# Designing a minibinder against a DUF5072 family protein

An arginine sits on a helix beside a site built mostly of strands, a positive charge next to a largely nonpolar surface. The site belongs to our target, a DUF5072 family protein from Bacillales, or possibly one domain of it. All structures and binding outcomes here come from computer prediction, and none from an assay.

Target: MYQRLNPTVIRAAVINRIKEYTGQNCYDKVPQNASIPFYAIPTVLQKANDSKTMARDTFEILIHAFADGSSSINIDSMTTALYEALSDYIELDDYEVTLQQFDGVNQILEQEDGSDMAVVSLRITVLYGFKMKI

Starting binder, 65 residues: QPPLWLTLIRYGAQVEEVSQNGSDKQKRELKKELLEYKEKYFKENSNEKAKQRVENYVSILVRAL

The predicted pose of the binder on its target:
């Protein structure tokens, strides 16, 4: 028997990894007084990804980066830092991460206030166990 | 009217909640709301690059419902 991983747990683990490696603020809920630059993970999407033999979930973690838009270097450096920070698999107590990869799309949206927002999707698959007695 | 980024982030949080704990009716209604938002944005904005980015973001959320 397995307990499905709660999105709150994996969100917190990714937030902590980003903060540790980049030194930037990373929020689950963006405060009203947040100062750019920062990261945010307001959305974690969980989908069962079972096979005939495996019990597992895939999590799509939407990582937002916000930077001053005076130069494209600012937002680009933040997304590069994400790729570096998350190059190693996330470690979760009592759970096995079997796949961690960026979903190759870096969507940059120029905001009206002159800031830039990038959205980078991180896909993590967690194996809970096997459905058949092995 | 809230800025675009805040609207998108709020929809994202709503999709997470509804996808996890919502009824089939709530999923259908939120999906409809997201698509209506995209169509309104398309009607009101002429920047094709920005429209493509919003469409991409909305499609990620819709596929989770």
């Amino acid at each position: 028997m397995y307990q499905r991983l709660n999105p709150t747990v994996i969100r917190a683990a990714v937030i902590n990894r980003i903060k540790e490696y980049t030194g930037q603020n990373c929020y689950d809920k963006v405060p009203q007084n947040a100062s750019i630059p920062f990261y945010a993970i307001p959305t974690v999407l969980q989908k069962a990804n079972d096979s005939k033999t495996m019990a597992r979930d895939t999590f799509e973690i939407l990582i937002h980066a916000f930077a001053d838009g005076s130069s494209s270097i600012n937002i680009d450096s933040m997304t590069t830092a994400l790729y570096e920070a998350l190059s190693d698999y996330i470690e979760l107590d009592d759970y096995e991460v079997t796949l961690q990869q960026f979903d190759g799309v870096n969507q940059i949206l120029e905001q009206e206030d002159g800031s830039d927002m990038a959205v980078v999707s991180l896909r993590i698959t967690v194996l809970y166990g096997f459905k058949m007695k092995i | 009217q809230p800025p675009l980024w805040l609207t998108l982030i709020r929809y994202g949080a709503q999709v997470e909640e509804v996808s996890q704990n919502g009824s089939d009716k709530q999923k259908r209604e939120l999906k409809k709301e997201l698509l209506e938002y995209k169509e309104k944005y398309f009607k009101e904005n002429s920047n094709e690059k920005a429209k493509q980015r919003v469409e991409n973001y909305v499609s990620i959320l819709v596929r989770a419902l």

The binder meets the target with helices 1 and 3. Each round mutates the best design so far and is compared with it. Mutated residues always belong to the binder, and the partners they touch belong to the target.

## The strand edge and the sheet face

Round 1 combines Gly12→Tyr, Glu16→Tyr and Ala64→Phe. Gly12 makes a backbone hydrogen bond to Thr43, and Ala64 rests on Leu45. Glu16 forms a salt bridge with Arg11, lies against Val44 and hydrogen-bonds to its backbone. Predicted binding gets far worse. No reliable pose emerges, perhaps because three aromatic rings crowd the interface.

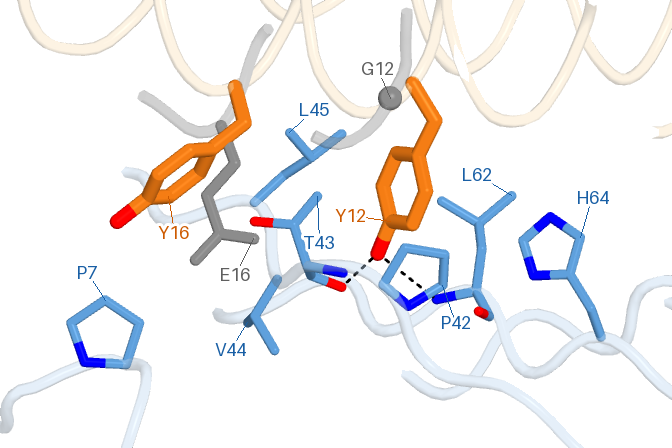
Glu16→Tyr and Gly12→Tyr near target Thr43 and Val44, with old side chains gray, new ones orange and target residues blue. The close-ups each come from a single predicted structure, whose polar contacts are dashed; the text follows the consensus of the predictions, so the two can differ.

Round 2 tries Leu4→Ile, Tyr57→Leu and Ile60→Val. Leu4 touches Leu109 and Ile60 touches Leu62, while Tyr57 lies against His64 and Val119 and hydrogen-bonds to the histidine. The binder ends up far weaker in the prediction. Ile4 only grazes the target, Val60 keeps Leu62, and Leu57 touches Gln107 and Val119 but loses His64. The missing ring and hydroxyl are plausible, though unisolated, causes.

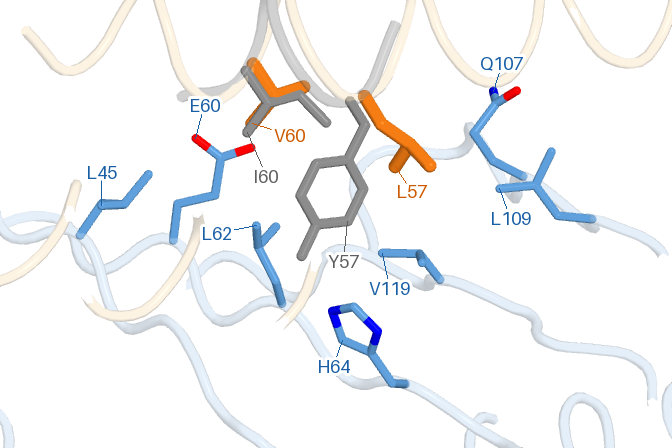
Tyr57→Leu and Ile60→Val near target Leu62, His64 and Val119.

Round 3 makes Ala13→Val, where alanine just brushes Pro42 and Thr43. The variant is predicted to bind about as well as before and is not kept. Val13 gains a backbone hydrogen bond to Thr43, and binder Ile9 trades Phe66 for Val30, apparently to little net effect.

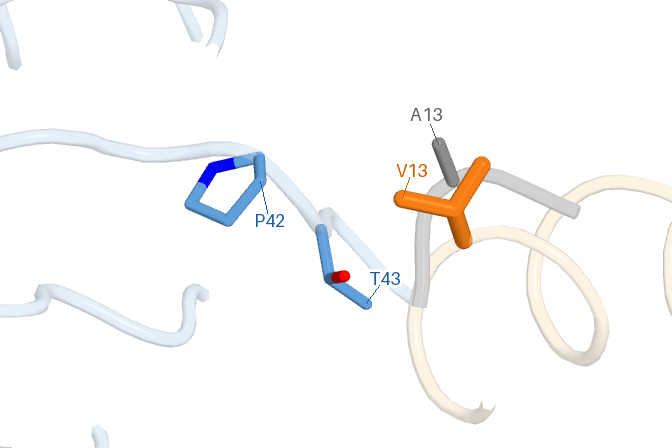
Ala13→Val beside target Pro42 and Thr43.

Round 4 makes Ser19→Ala, at a position without a lasting target contact. This one is predicted to bind more loosely. Ala19 makes no steady contact either, but binder Gln20 gives up its hydrogen bond to Gln46 and settles on Pro7, so the effect may be indirect.

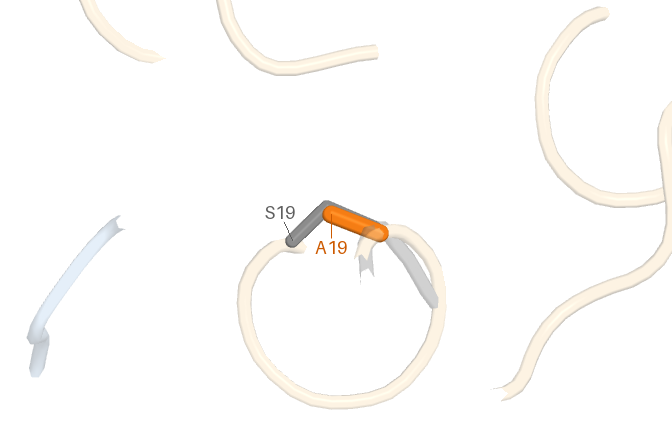
Ser19→Ala, with no target residue close enough to draw.

Round 5 tests Glu16→Trp alone, replacing the partner of Arg11 and Val44. Here, predicted binding gets far worse. The model cannot place the binder with confidence, probably because a bulky, neutral ring is a poor substitute for a carboxylate beside arginine.

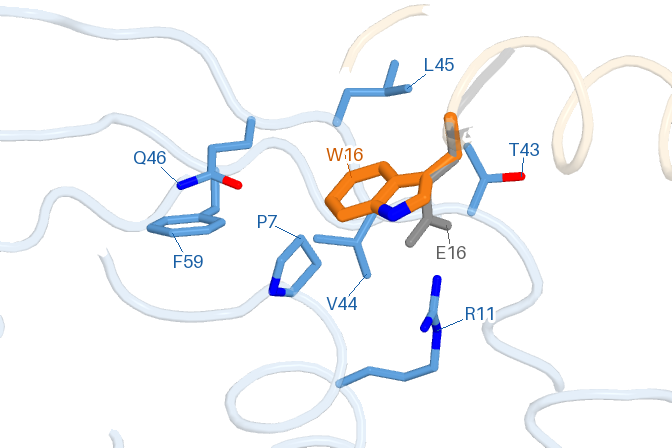
Glu16→Trp, laid onto the earlier pose, near target Arg11 and Val44.

Round 6 combines Trp5→Asn, Gly12→His and Ala64→Val. Trp5 spans Val30, Phe66, Gln111 and Met117, while Gly12 meets Thr43 and Ala64 meets Leu45. The binder ends up with far worse predicted binding. Again the pose is uncertain. Asparagine could hardly cover the tryptophan's patch, but any of the three mutations may contribute.

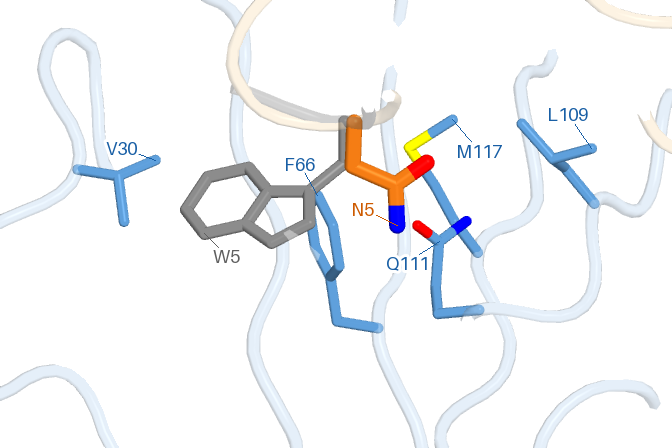
Trp5→Asn, laid onto the earlier pose, near target Val30, Phe66, Gln111 and Met117.

## The flanks of the site

Round 7 makes Leu4→Met, where leucine rests on Leu109. The variant is a worse predicted binder than the best design so far. Met4 keeps that contact, binder Trp5 gains a hydrogen bond to Gln111, and binder Arg53 reaches Ile108. These contacts do not explain the decline.

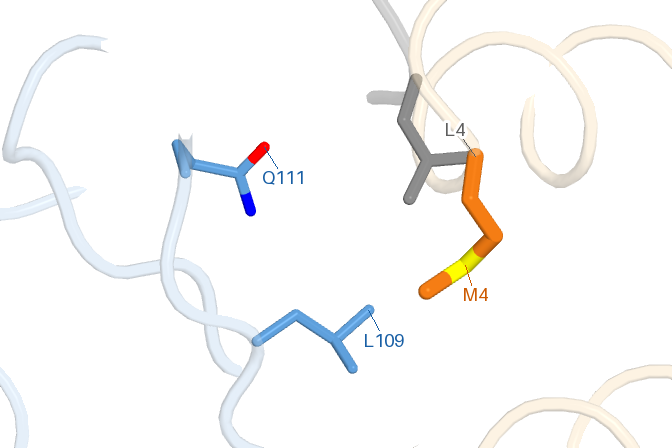
Leu4→Met beside target Leu109 and Gln111.

Round 8 combines Gly12→Leu, Glu16→Lys and Ala64→Gln, whose original residues meet Thr43, Arg11 and Val44, and Leu45, respectively. Expect far looser binding. No dependable pose is found. Lysine would set a positive charge against Arg11, and leucine may be too large for position 12.

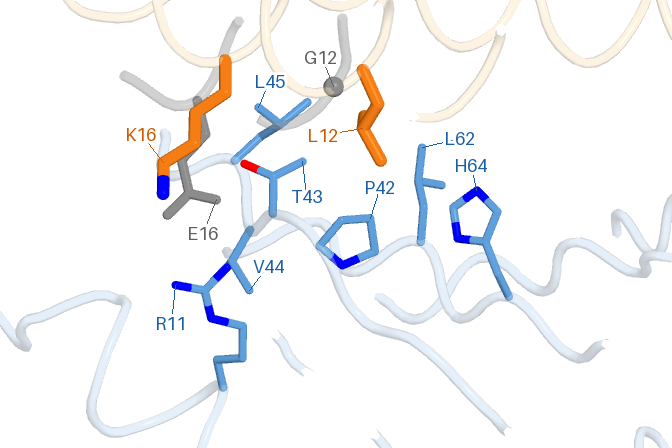
Glu16→Lys and Gly12→Leu near target Arg11, Thr43 and Val44.

Round 9 makes Leu61→Tyr, where leucine skims Thr43 and Leu62. With this mutation, predicted binding gets worse. Tyr61 also only skims the target, now including Leu45. Binder Arg53 and Arg63 gain contacts, while binder Ile9 loses Phe66. The ring may shift the helices without finding a pocket.

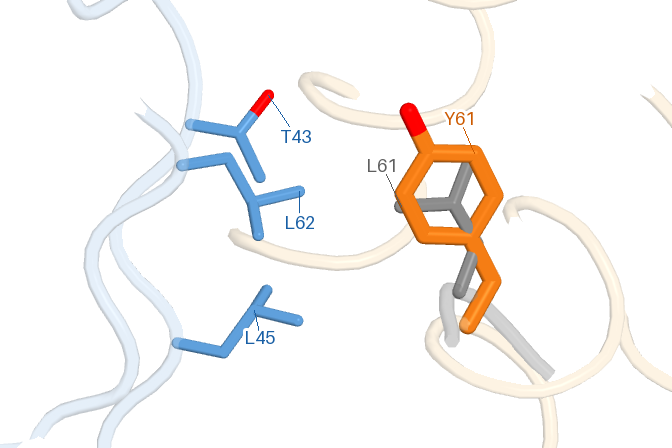
Leu61→Tyr near target Thr43, Leu45 and Leu62.

Round 10 tries Gln20→Glu, Arg53→Lys and Arg63→Met. Gln20 hydrogen-bonds to Gln46, and Arg63 forms a salt bridge with Glu60. Arg53 lies against Gln107 and Leu109, hydrogen-bonding to the former. The binder comes out far weaker in the model. With three polar contacts altered and no trustworthy pose, the cause stays unresolved.

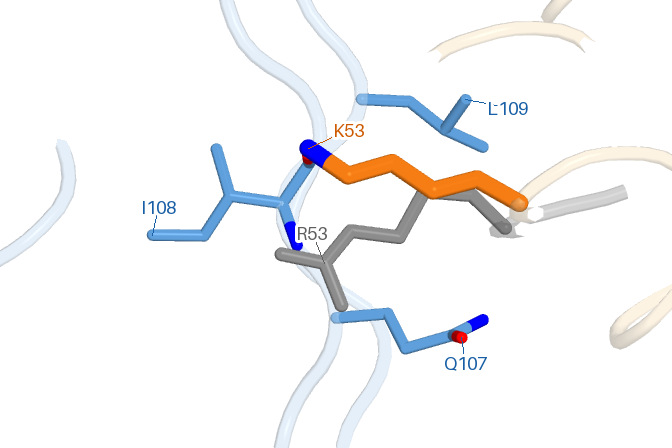
Arg53→Lys near target Gln107, Ile108 and Leu109.

Round 11 combines Leu4→Phe, Lys49→Thr and Arg53→Lys. Leu4 touches Leu109, Arg53 touches Gln107 and Leu109, and Lys49 has no stable partner. The variant is predicted to be a worse binder. Neither Phe4 nor Thr49 holds a contact. Lys53 keeps Leu109 but exchanges Gln107 for a hydrogen bond to the Ile108 backbone. The losses at either 4 or 53 could be responsible.

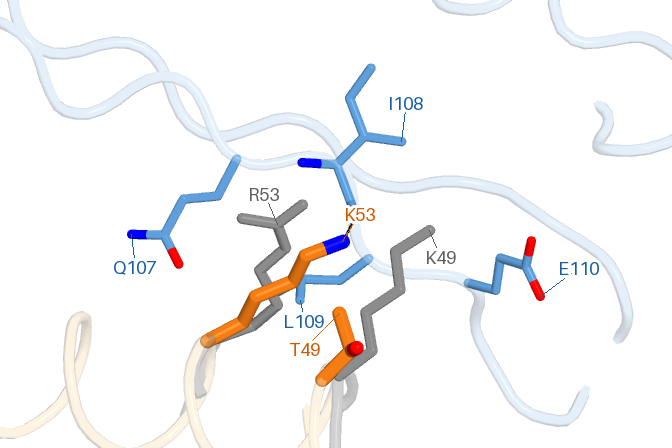
Arg53→Lys and Lys49→Thr near target Gln107, Ile108 and Leu109.

## Around the target's Arg11, Lys47 and Gln107

Round 12 makes Glu16→Gln, preserving the shape of the side chain that meets Arg11 and Val44. Binding is predicted to be far looser. Gln16 retains both Val44 contacts and even hydrogen-bonds to Arg11, but the salt bridge is gone. This close comparison suggests that the negative charge itself matters.

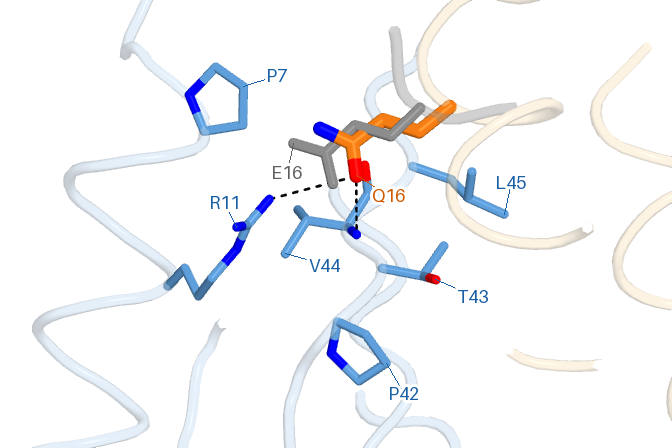
Glu16→Gln beside target Arg11 and Val44.

Round 13 combines Arg53→His, Arg63→Tyr and Ala64→Gly. The old residues meet Gln107 and Leu109, Glu60, and Leu45, respectively. This time predicted binding gets better, and all three mutations carry forward.

His53 keeps the arginine's contacts and adds Met117 and Val119. Tyr63 gives up the salt bridge, instead lying along Lys47 with a backbone hydrogen bond to it. Gly64 only brushes Leu45 and Lys47. Binder Tyr57 gains Leu62, while binder Ile9 loses Phe66. Broader packing may explain the gain, but no single mutation can take the credit.

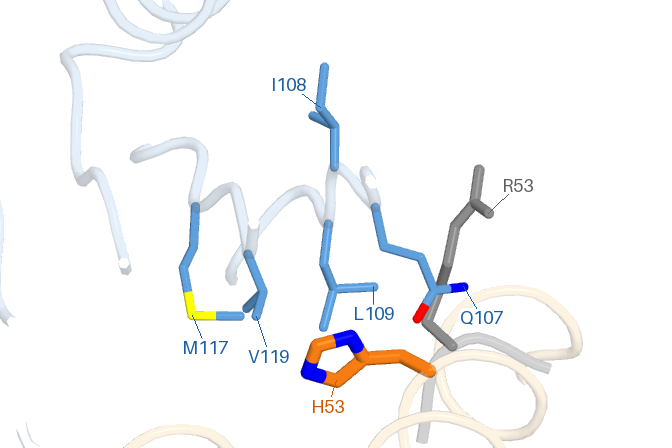
Arg53→His among target Gln107, Leu109, Met117 and Val119.

Round 14 makes Gly12→Ser, where glycine now only grazes Thr43. The binder ends up far worse in predicted binding. Ser12 presses against Thr43 and hydrogen-bonds to it through both backbone and side chain, while binder His53 loses its packing against Gln107. The helix probably passes so near the strand that even a small side chain disturbs its seating.

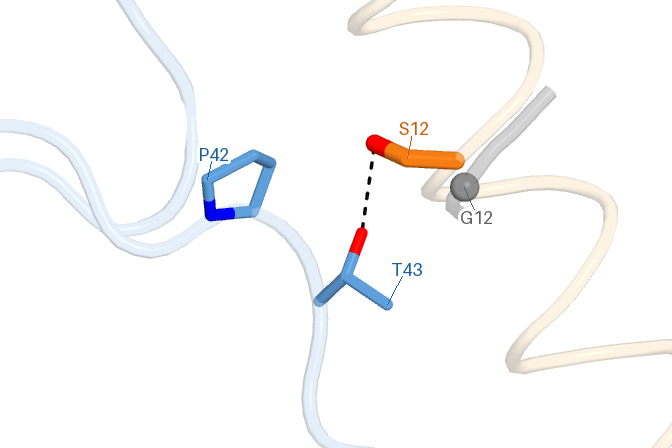
Gly12→Ser beside target Pro42 and Thr43.

## The core and its polar borders

Round 15 tries Ile9→Met, Tyr57→Gln and Leu61→Met. Ile9 sits on Pro42 and His64. Tyr57 covers Leu62, His64 and Val119, hydrogen-bonding to the histidine, and Leu61 is only lightly engaged. The variant is a far worse predicted binder. Met9 touches Val30 and Pro42, while Gln57 and Met61 hardly reach the target. Both 9 and 57 let go of His64, a likely part of the cost.

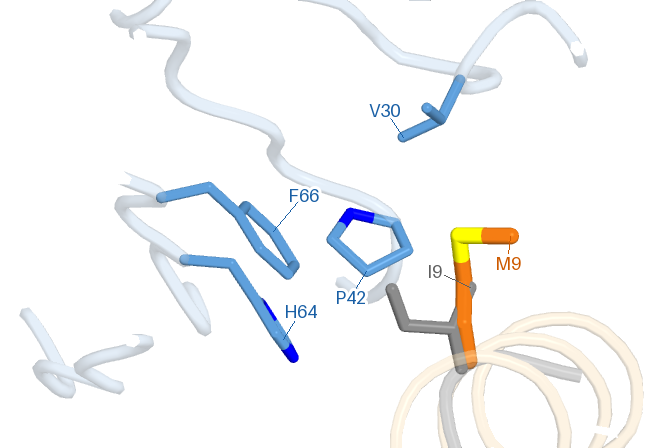
Ile9→Met near target Val30, Pro42, His64 and Phe66.

Round 16 makes Ile9→Glu alone, again replacing the contact with Pro42 and His64. Expect looser binding. Glu9 keeps only Pro42, and binder His53 loses Met117. A carboxylate probably suits this largely nonpolar spot less well than a branched hydrocarbon.

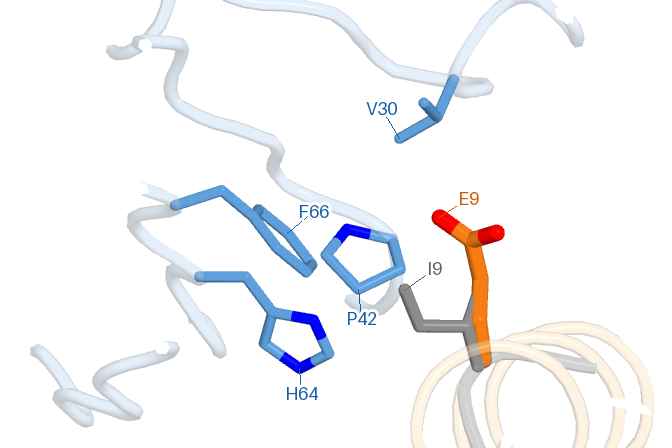
Ile9→Glu near target Pro42 and His64.

Round 17 combines Glu16→Ser, Tyr63→Phe and Gly64→Glu. Glu16 holds Arg11 and Val44, Tyr63 lies along Lys47, and Gly64 brushes Leu45 and Lys47. Predicted binding gets far worse. Glu64 settles against both those residues, but Phe63 only skims Lys47, and Ser16 keeps just the Val44 backbone bond. Binder Gln20 and His53 also lose hydrogen bonds. Given round 12, the missing salt bridge is a leading suspect.

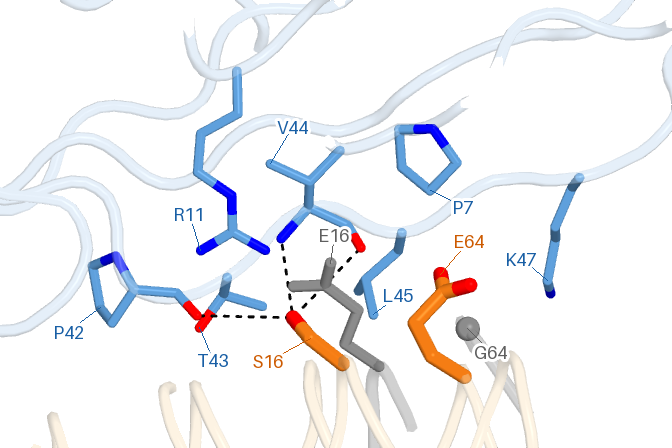
Glu16→Ser and Gly64→Glu near target Arg11, Val44, Leu45 and Lys47.

Round 18 makes His53→Met. The histidine hydrogen-bonds to Gln107 and lies against it, Leu109, Met117 and Val119. The binder ends up binding better in the prediction, and the mutation is kept. Met53 touches the same four residues without the hydrogen bond, suggesting that a flexible, nonpolar fit is worth more here.

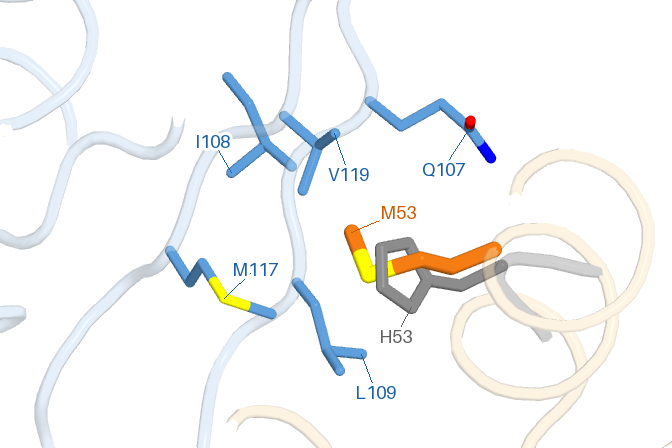
His53→Met among target Gln107, Leu109, Met117 and Val119.

Round 19 combines Trp5→Phe, Glu16→Leu and Tyr63→Pro. Trp5 spans Val30, Phe66, Gln111 and Met117, Glu16 holds Arg11 and Val44, and Tyr63 meets Lys47. The variant is predicted to be a far worse binder. Phe5 loses Val30, Leu16 moves to Pro7 and Thr43, and Pro63 scarcely reaches Lys47. The lost charge may again matter, and proline can also distort a helix.

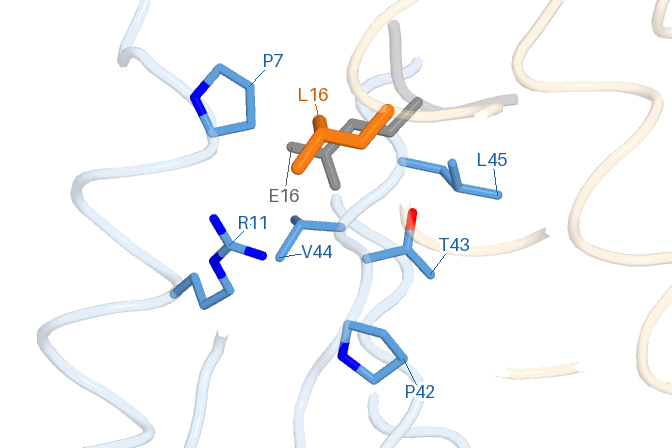
Glu16→Leu near target Pro7, Arg11, Thr43 and Val44.

## The whole interface

The best design overall comes from round 18 and differs from the start by Arg53→Met, Arg63→Tyr and Ala64→Gly. It is predicted to bind far better than the starting design, with a confidently modelled interface.

Final binder: QPPLWLTLIRYGAQVEEVSQNGSDKQKRELKKELLEYKEKYFKENSNEKAKQMVENYVSILVYGL

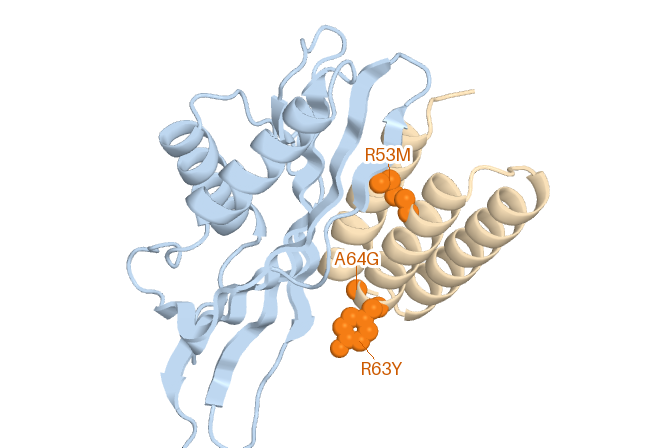
The final complex, with the target pale blue, the binder pale orange and side chains that differ from the start as orange spheres.

On the binder's helix 1, the predictions favor a negatively charged Glu16 facing target Arg11, glycine at 12 beside target Thr43, and a nonpolar Ile9 on target Pro42 and His64. On helix 3, they favor a flexible, nonpolar Met53 against target Leu109, Met117 and Val119.

The binder's large aromatics Trp5 and Tyr57 also appear to carry the interface, the first over target Val30 and Phe66 and the second against target His64. They were changed only in combinations, as were Ile60, Tyr63 and Gly64, so their individual worth is less certain.

The predictions argue against neutralizing binder position 16, adding a side chain at 12, placing a negative charge at 9 or putting tyrosine at 61. They also prefer the original Leu4 and Ser19, for less clear reasons. An extra hydrogen bond is no guarantee of better predicted binding on this target, where matched charge and close packing seem to count for more.